Nanobody design review for a peptidylprolyl isomerase from Heterostelium pallidum

The starting design was a nanobody modelled against a Heterostelium pallidum peptidylprolyl isomerase, with its CDR2 loop reaching into a largely aromatic pocket and CDR1 and CDR3 resting on the rim. All structures and binding effects described here came from computation, not measurement.

Target sequence: MGVDKVVIKAGNGIKPPKGVTVTVHYIGKLKDGTIFDNSIKKGVPYTFKLGFGKVIKGWDQGVAEMSVGEKAELTITPDLGYGARGIPGVIPGNSVLIFEVELITFK

Starting nanobody sequence: QVQLAESGGGLVQPGGSLRLSCSASGGFDGILYIGWYRQAPGKQRELVASIYSFPGDKTNYADSVKGRFTISRDNVEKRVYLEMNNLKPEDTAVYYCNALRDGKDYWGQGTQVTVSS

Predicted starting complex, target first:
Amino acid sequence: MGVDKVVIKAGNGIKPPKGVTVTVHYIGKLKDGTIFDNSIKKGVPYTFKLGFGKVIKGWDQGVAEMSVGEKAELTITPDLGYGARGIPGVIPGNSVLIFEVELITFK
Amino acid sequence: QVQLAESGGGLVQPGGSLRLSCSASGGFDGILYIGWYRQAPGKQRELVASIYSFPGDKTNYADSVKGRFTISRDNVEKRVYLEMNNLKPEDTAVYYCNALRDGKDYWGQGTQVTVSS
Repeated sequence: MGVDKVVIKAGNGIKPPKGVTVTVHYIGKLKDGTIFDNSIKKGVPYTFKLGFGKVIKGWDQGVAEMSVGEKAELTITPDLGYGARGIPGVIPGNSVLIFEVELITFK
Repeated sequence: QVQLAESGGGLVQPGGSLRLSCSASGGFDGILYIGWYRQAPGKQRELVASIYSFPGDKTNYADSVKGRFTISRDNVEKRVYLEMNNLKPEDTAVYYCNALRDGKDYWGQGTQVTVSS
């Protein structure tokens, strides 16, 4: 259970191996629809090293299954997100997180 | 298991500045939230500032410290800092570093900050 991925736009089939730097755009929201971050609105894509805990576990697992150009919705249970504690003052404890993620490239 | 250590506390006059430092055994890799909390005698522990990945580093501050305190992460030194400026007597407390890893809380032993009037 953990992370569910629903493909919105297919990619080219080339998946990022562990340890590469991936570049994504994303929209993050809570289950109630509250948007808590949007890299597209900011105009700045986000980059991170895949599989090394630089992001929540649901991202490390979900993005590893995406291919370049793919747009997908990731639904992430709290245990692969921010757990029972959440982010105090920002994300409630035991939150399900929903991300639309587009894998732009990796290197 | 994460072991946290705070340093930089002390006695300071009102209007003064201090920089607190927090280190974690093995650094902060895999730790997506670090918070500074404080507890004055007879009061509940309260959040002062936090830095977290969401994704990308974000910061959050208690209203009482906005504009005076700054949290930052130094990935080279593997430390999280709390820069405290324009200190007031009401800032007097034990300050604790907190980290969340795999849904579990880890706390340092605390460092005393005393702002004498």

Numbering runs sequentially along each chain and follows no antibody scheme. In CDR2, binder F54 and P55 sat among target Y26, F36, Y46, W59, Y82 and I91. In CDR1, binder L32 lay against the target loop from K54 to I56, while binder Y33 and CDR2's Y52 met the loop around target I87. In CDR3, binder L100 and D105 met target R85. Every edit was made in the binder, and each candidate was compared with the reference, the best design up to that point.

The first candidate was G56R, in CDR2, where the glycine backbone hydrogen-bonded to target Y46. Versus the reference, it was predicted to bind about equally well. The arginine gave up that bond but lay against target Y46 and hydrogen-bonded to Y26 and the V44 backbone. Its positive charge near target K42 may have offset those gains, and the edit was not kept.

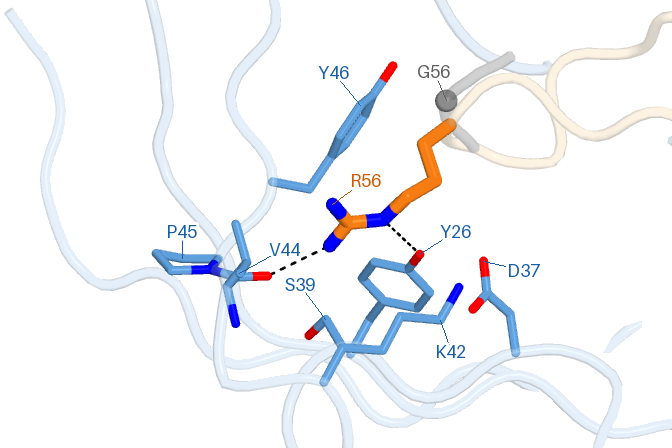
G56R near target Y26, K42, V44 and Y46, with the old side chain gray, the new one orange and target residues blue. Throughout, dashed lines are the polar contacts of just the one model drawn; some don't hold up in repeat predictions, and the text doesn't count them.

Y33F removed the hydroxyl from a CDR1 ring that rested on target I87 and P88. The change seemed to do little to predicted binding, and the reference stood. Phenylalanine made the same contacts, suggesting that the hydroxyl was dispensable.

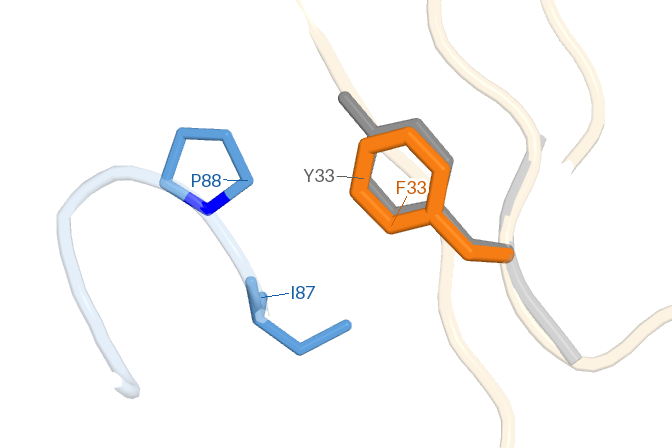
Y33F beside target I87 and P88.

F54Y/N98D altered the CDR2 ring lodged against target F36, Y82 and I91, and a CDR3 asparagine that grazed target R85. What this variant did to predicted binding was reduce it. Its placement was too uncertain to read contacts from. Burying a hydroxyl in a greasy pocket could be costly, but N98D may also have contributed.

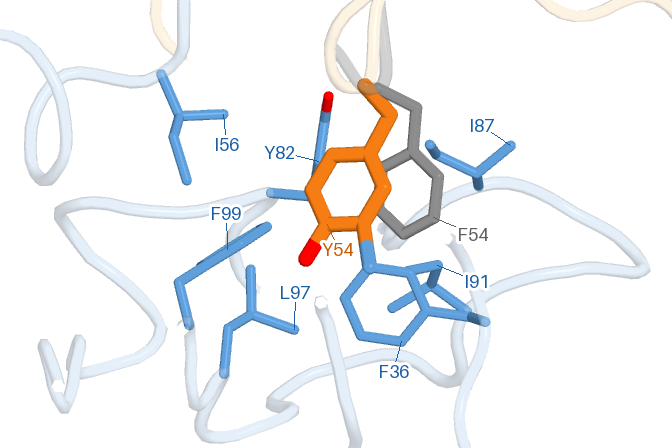
F54Y among target F36, I56, Y82, I87 and I91.

S53R/G56D changed two CDR2 residues: the serine hydrogen-bonded to target Y82 and the K54 backbone, and the glycine to target Y46. Carrying both edits, the modelled complex appeared about as stable as the reference, which stayed. The arginine preserved the serine's bonds. The aspartate formed a salt bridge with target K42 but sat near target D37. With opposite charges side by side on the target, either charge at binder position 56 probably met both attraction and repulsion.

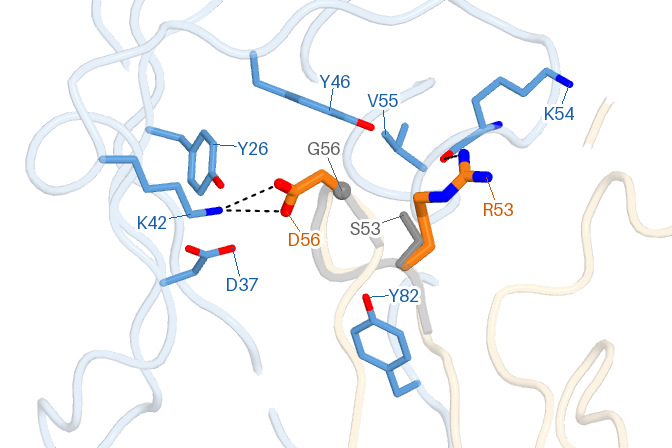
S53R/G56D with target D37, K42, Y46, K54 and Y82.

F54Y/D105V combined tyrosine at the pocket position, against target F36, Y82 and I91, with replacement of the CDR3 aspartate salt-bridged to target R85. The predicted effect was much weaker binding. No reliable pose emerged. Valine could not supply the charge pairing, which may have compounded a poor fit of the tyrosine.

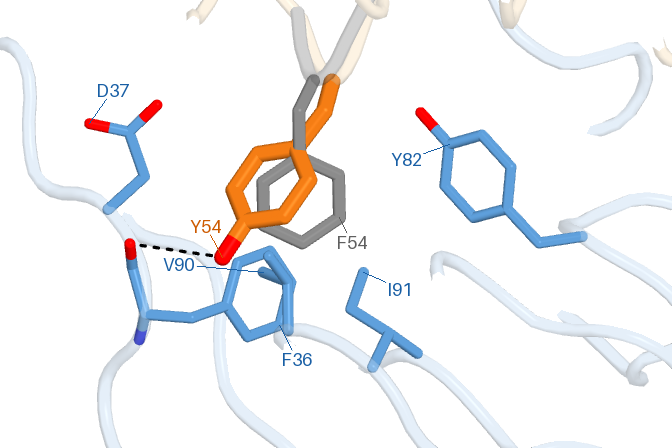
F54Y near target F36, D37, Y82, V90 and I91.

P55S replaced the CDR2 proline nestled against target Y26, Y46 and W59. Under this edit, predicted binding was worse, and the pose became uncertain. Proline both stiffens a loop and offers a nonpolar ring to aromatic neighbours, and serine probably sacrificed both benefits.

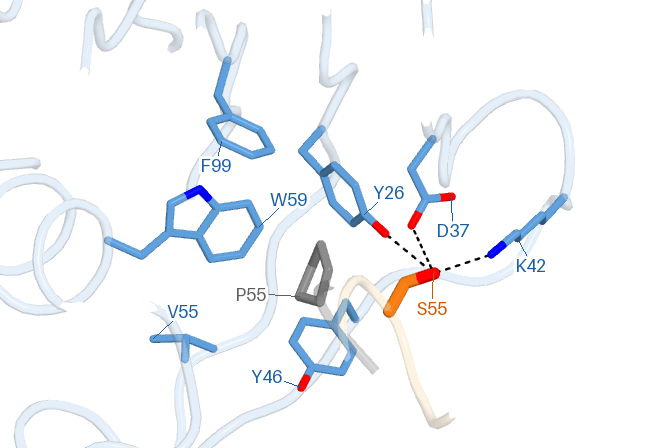
P55S among target Y26, Y46, V55, W59 and F99.

Y33F/D105N changed the ring on target I87 and P88 and the aspartate paired with target R85. Versus the reference, it was predicted to bind worse, and it could not be placed with confidence. Since Y33F alone had looked neutral, the likelier cause was D105N, which kept the aspartate's shape but removed its charge.

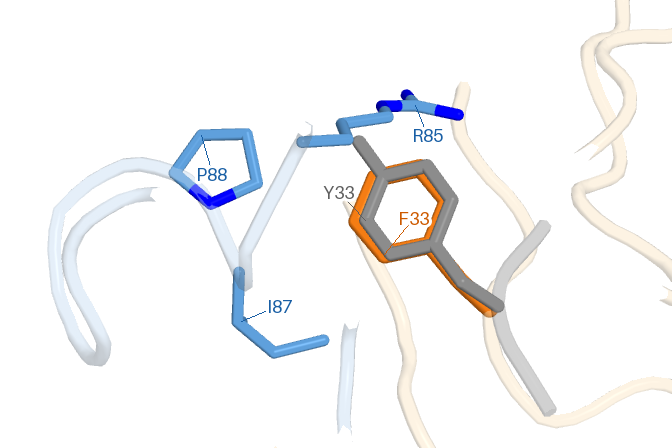
Y33F with target R85, I87 and P88.

D29S/F54M replaced a CDR1 aspartate salt-bridged to target K54 and the ring against target F36, Y82 and I91. The pair seemed to leave predicted binding about where it was, and was not kept. The serine only brushed target F52, while methionine lay against target F36, V90 and I91. Apparently neither that salt bridge nor an aromatic ring in the pocket was essential, although opposing effects could have cancelled.

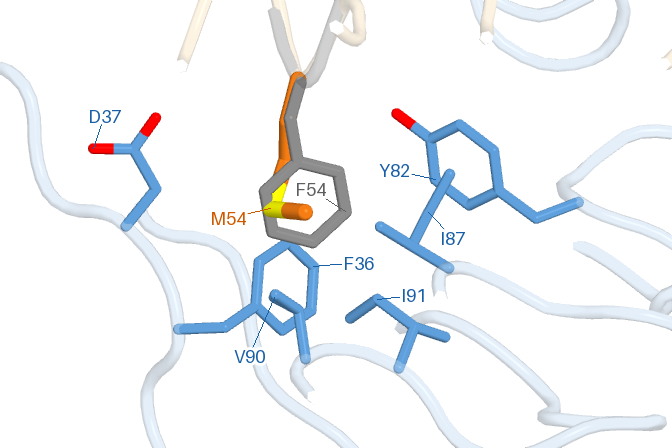
F54M near target F36, Y82, V90 and I91.

P55L/L100F enlarged the proline against target Y26, Y46 and W59 and the CDR3 leucine against target R85. This variant reduced predicted binding and gave no dependable pose. Leucine may have been too bulky or too flexible for the proline's site, but its effect could not be separated from that of L100F.

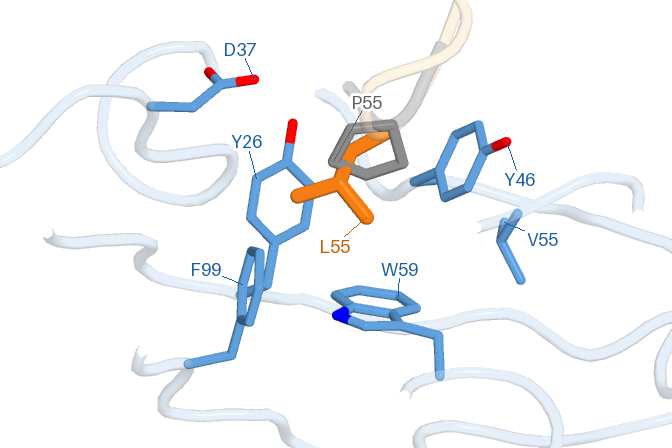
P55L among target Y26, Y46, V55, W59 and F99.

F54L put a smaller aliphatic side chain in place of the ring touching target F36, Y82 and I91. Carrying it, the modelled complex appeared more stable, and it became the reference. Leucine kept the same partners, while the binder L32 backbone gained a hydrogen bond to target Y82 and framework N60 reached target V90. A less bulky occupant of the pocket may have let the surrounding binder settle closer.

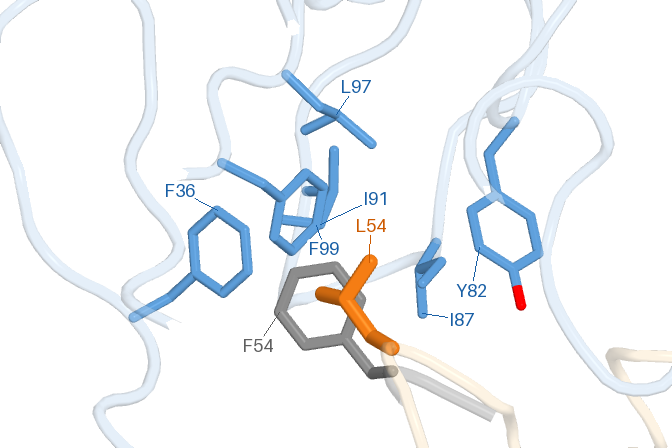
F54L among target F36, Y82, I87 and I91.

Y52F/G103L, built on F54L, changed a CDR2 ring resting on target I87 and V90 and a CDR3 glycine with no steady target contact. The predicted effect was stronger binding, and both edits were carried forward into a new reference. Phenylalanine kept the tyrosine's contacts, and the new leucine lay against target D79, Y82 and G83, although binder L54 lost touch with Y82. Covering more of the rim was a plausible source of the gain, but neither edit was tried alone.

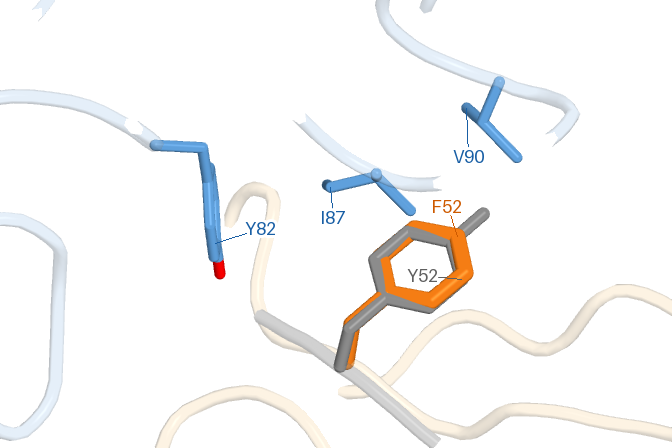
Y52F beside target Y82, I87 and V90.

L54I/P55D changed the leucine against target F36 and I91 and the proline against target Y26, Y46 and W59. Under these edits, predicted binding was far worse, with no trustworthy pose. A charge is expensive to bury among aromatic rings, and isoleucine's branch next to the backbone may also have fitted poorly.

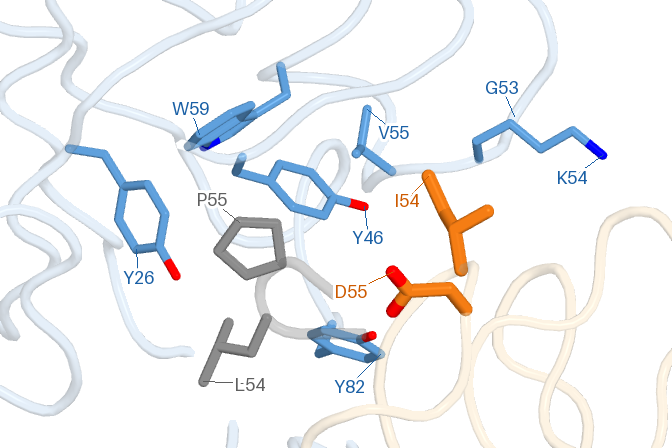
L54I/P55D laid onto the reference pose, with target Y26, Y46, V55, W59 and Y82.

F52I/D105W replaced the ring on target I87 and V90 and the aspartate paired with target R85. Versus the reference, it was predicted to bind far worse. Isoleucine retained the ring's partners, and tryptophan lay against target R85 and I87 without a salt bridge. Binder L32 also lost its contact with target K54 and its bond to Y82. The lost charge pairing and a shift in CDR1 could both have mattered.

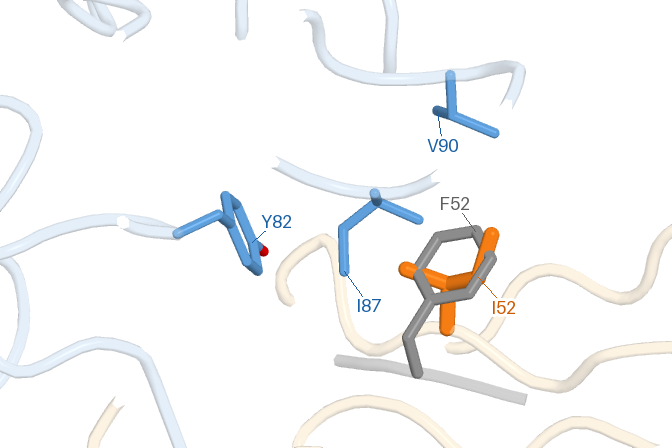
F52I beside target Y82, I87 and V90.

L32F enlarged the CDR1 leucine that touched target K54, V55, I56 and Y82 and bonded to Y82 through its backbone. The change seemed to hurt predicted binding badly. The ring lay along target G53 to I56 but lost Y82 altogether, and binder G56 lost its bond to target Y46. The extra bulk probably pushed the binder out of its earlier seat, despite new contacts for binder L54.

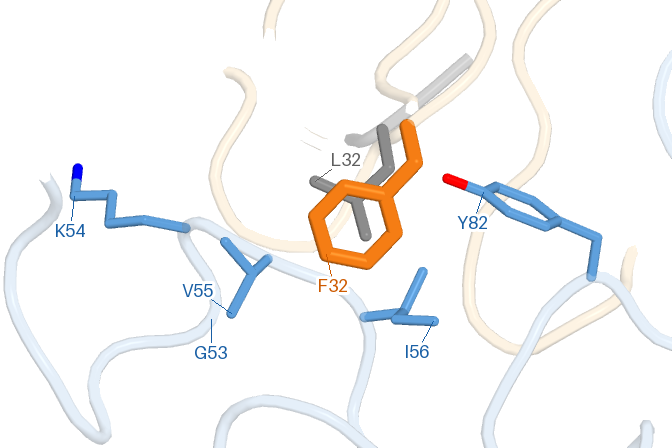
L32F against target G53, K54, V55, I56 and Y82.

S53V/D105W changed the serine whose backbone bonded to target Y82 and the aspartate paired with target R85. What the variant did to predicted binding was reduce it. Valine kept the backbone bond, while tryptophan touched target R85 with no charge to pair. This fitted a role for the salt bridge, although S53V was not isolated.

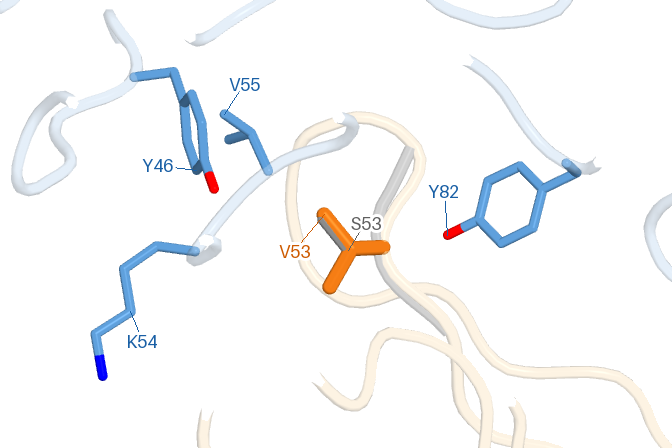
S53V near target Y46, K54, V55 and Y82.

L100W/D102W changed two CDR3 residues, a leucine now against target Y82 and R85 and an aspartate that by then only grazed target K57. Carrying both, the modelled complex appeared far less stable. The tryptophan at 100 touched target Y82, G83 and R85, and the one at 102 touched K57, but binder L103 lost target Y82 and G83. The large rings may have crowded out a well-placed neighbour.

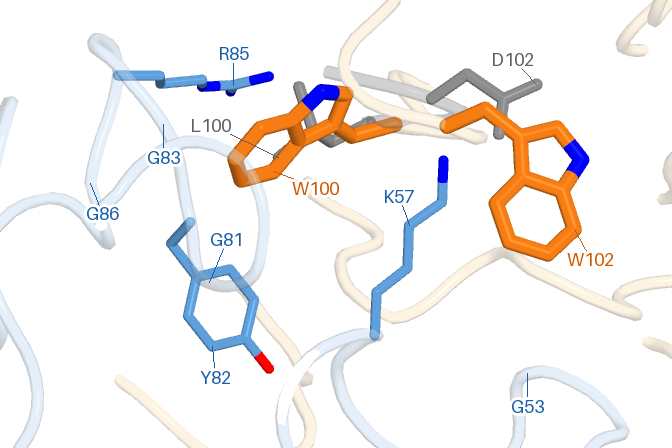
L100W/D102W with target K57, Y82, G83 and R85.

L32N put a polar residue of similar size in place of the leucine against target K54, V55, I56 and Y82. The computed effect was weaker binding. Asparagine kept its contacts with target I56 and Y82 and hydrogen-bonded to the V55 backbone, but no longer touched K54. The new bond apparently did not repay the lost nonpolar packing.

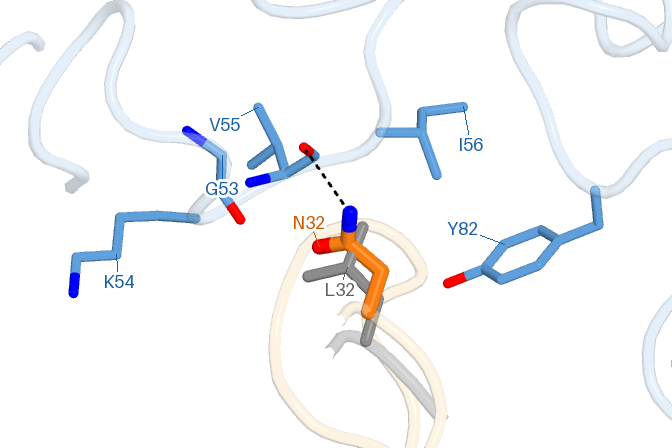
L32N against target K54, V55, I56 and Y82.

L54V/D105S shortened the leucine against target F36 and I91 and the aspartate paired with target R85. Under this pair, predicted binding was far worse, and the binder's position was unresolved. Valine may have underfilled the pocket while serine gave up the salt bridge, and their shares were unknown.

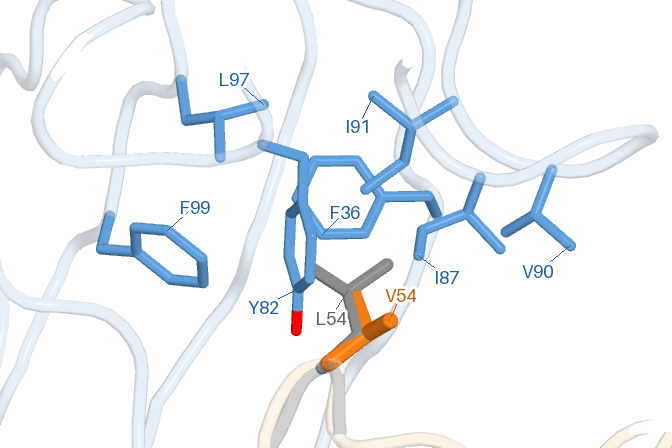
L54V among target F36, Y82, I87, V90 and I91.

L100K replaced the CDR3 leucine against target Y82 and R85. Versus the reference, it was predicted to bind far worse, and no pose could be trusted. Lysine probably traded useful nonpolar contact for repulsion from the arginine.

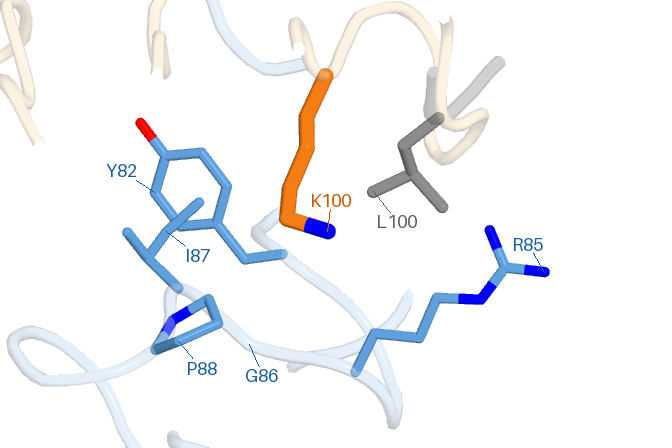
L100K near target Y82, R85, I87 and P88.

The best design overall was the starting nanobody with Y52F/F54L/G103L. It was predicted to bind far better than the start, with a confidently modelled interface.

Final nanobody sequence: QVQLAESGGGLVQPGGSLRLSCSASGGFDGILYIGWYRQAPGKQRELVASIFSLPGDKTNYADSVKGRFTISRDNVEKRVYLEMNNLKPEDTAVYYCNALRDLKDYWGQGTQVTVSS

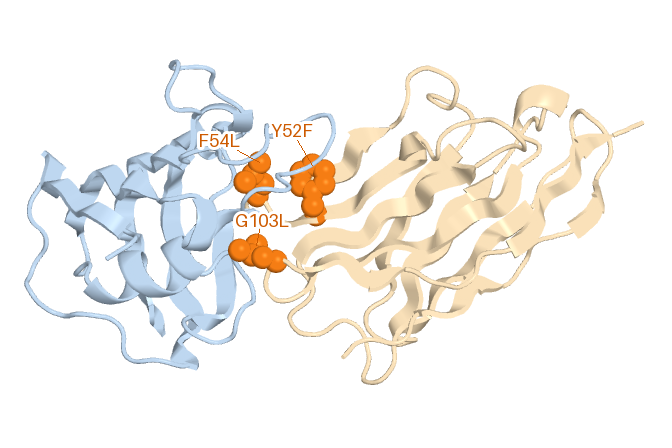
The whole final complex, with the target pale blue, the binder pale orange and the side chains changed from the start as orange spheres.

In the pocket, the predictions favored leucine at binder position 54, against target F36 and I91, and proline at 55, against target Y26, Y46 and W59. Phenylalanine and methionine at 54 appeared workable, whereas tyrosine, isoleucine and valine occurred only in pairs that fared worse. On the rim, they favored leucine at binder 32, over both a larger ring and a polar amide, and aromatic residues at 33 and 52 against the target I87 loop.

Around target Y82 and R85, the predictions favored leucine at binder 100, leucine at 103 (introduced together with Y52F) and aspartate at 105. Every candidate lacking that aspartate fared worse, though each carried a second edit. Charges at binder 56 brought no predicted gain. The changes to avoid were replacing the proline, enlarging binder L32, crowding CDR3 with tryptophans and putting a positive charge beside target R85.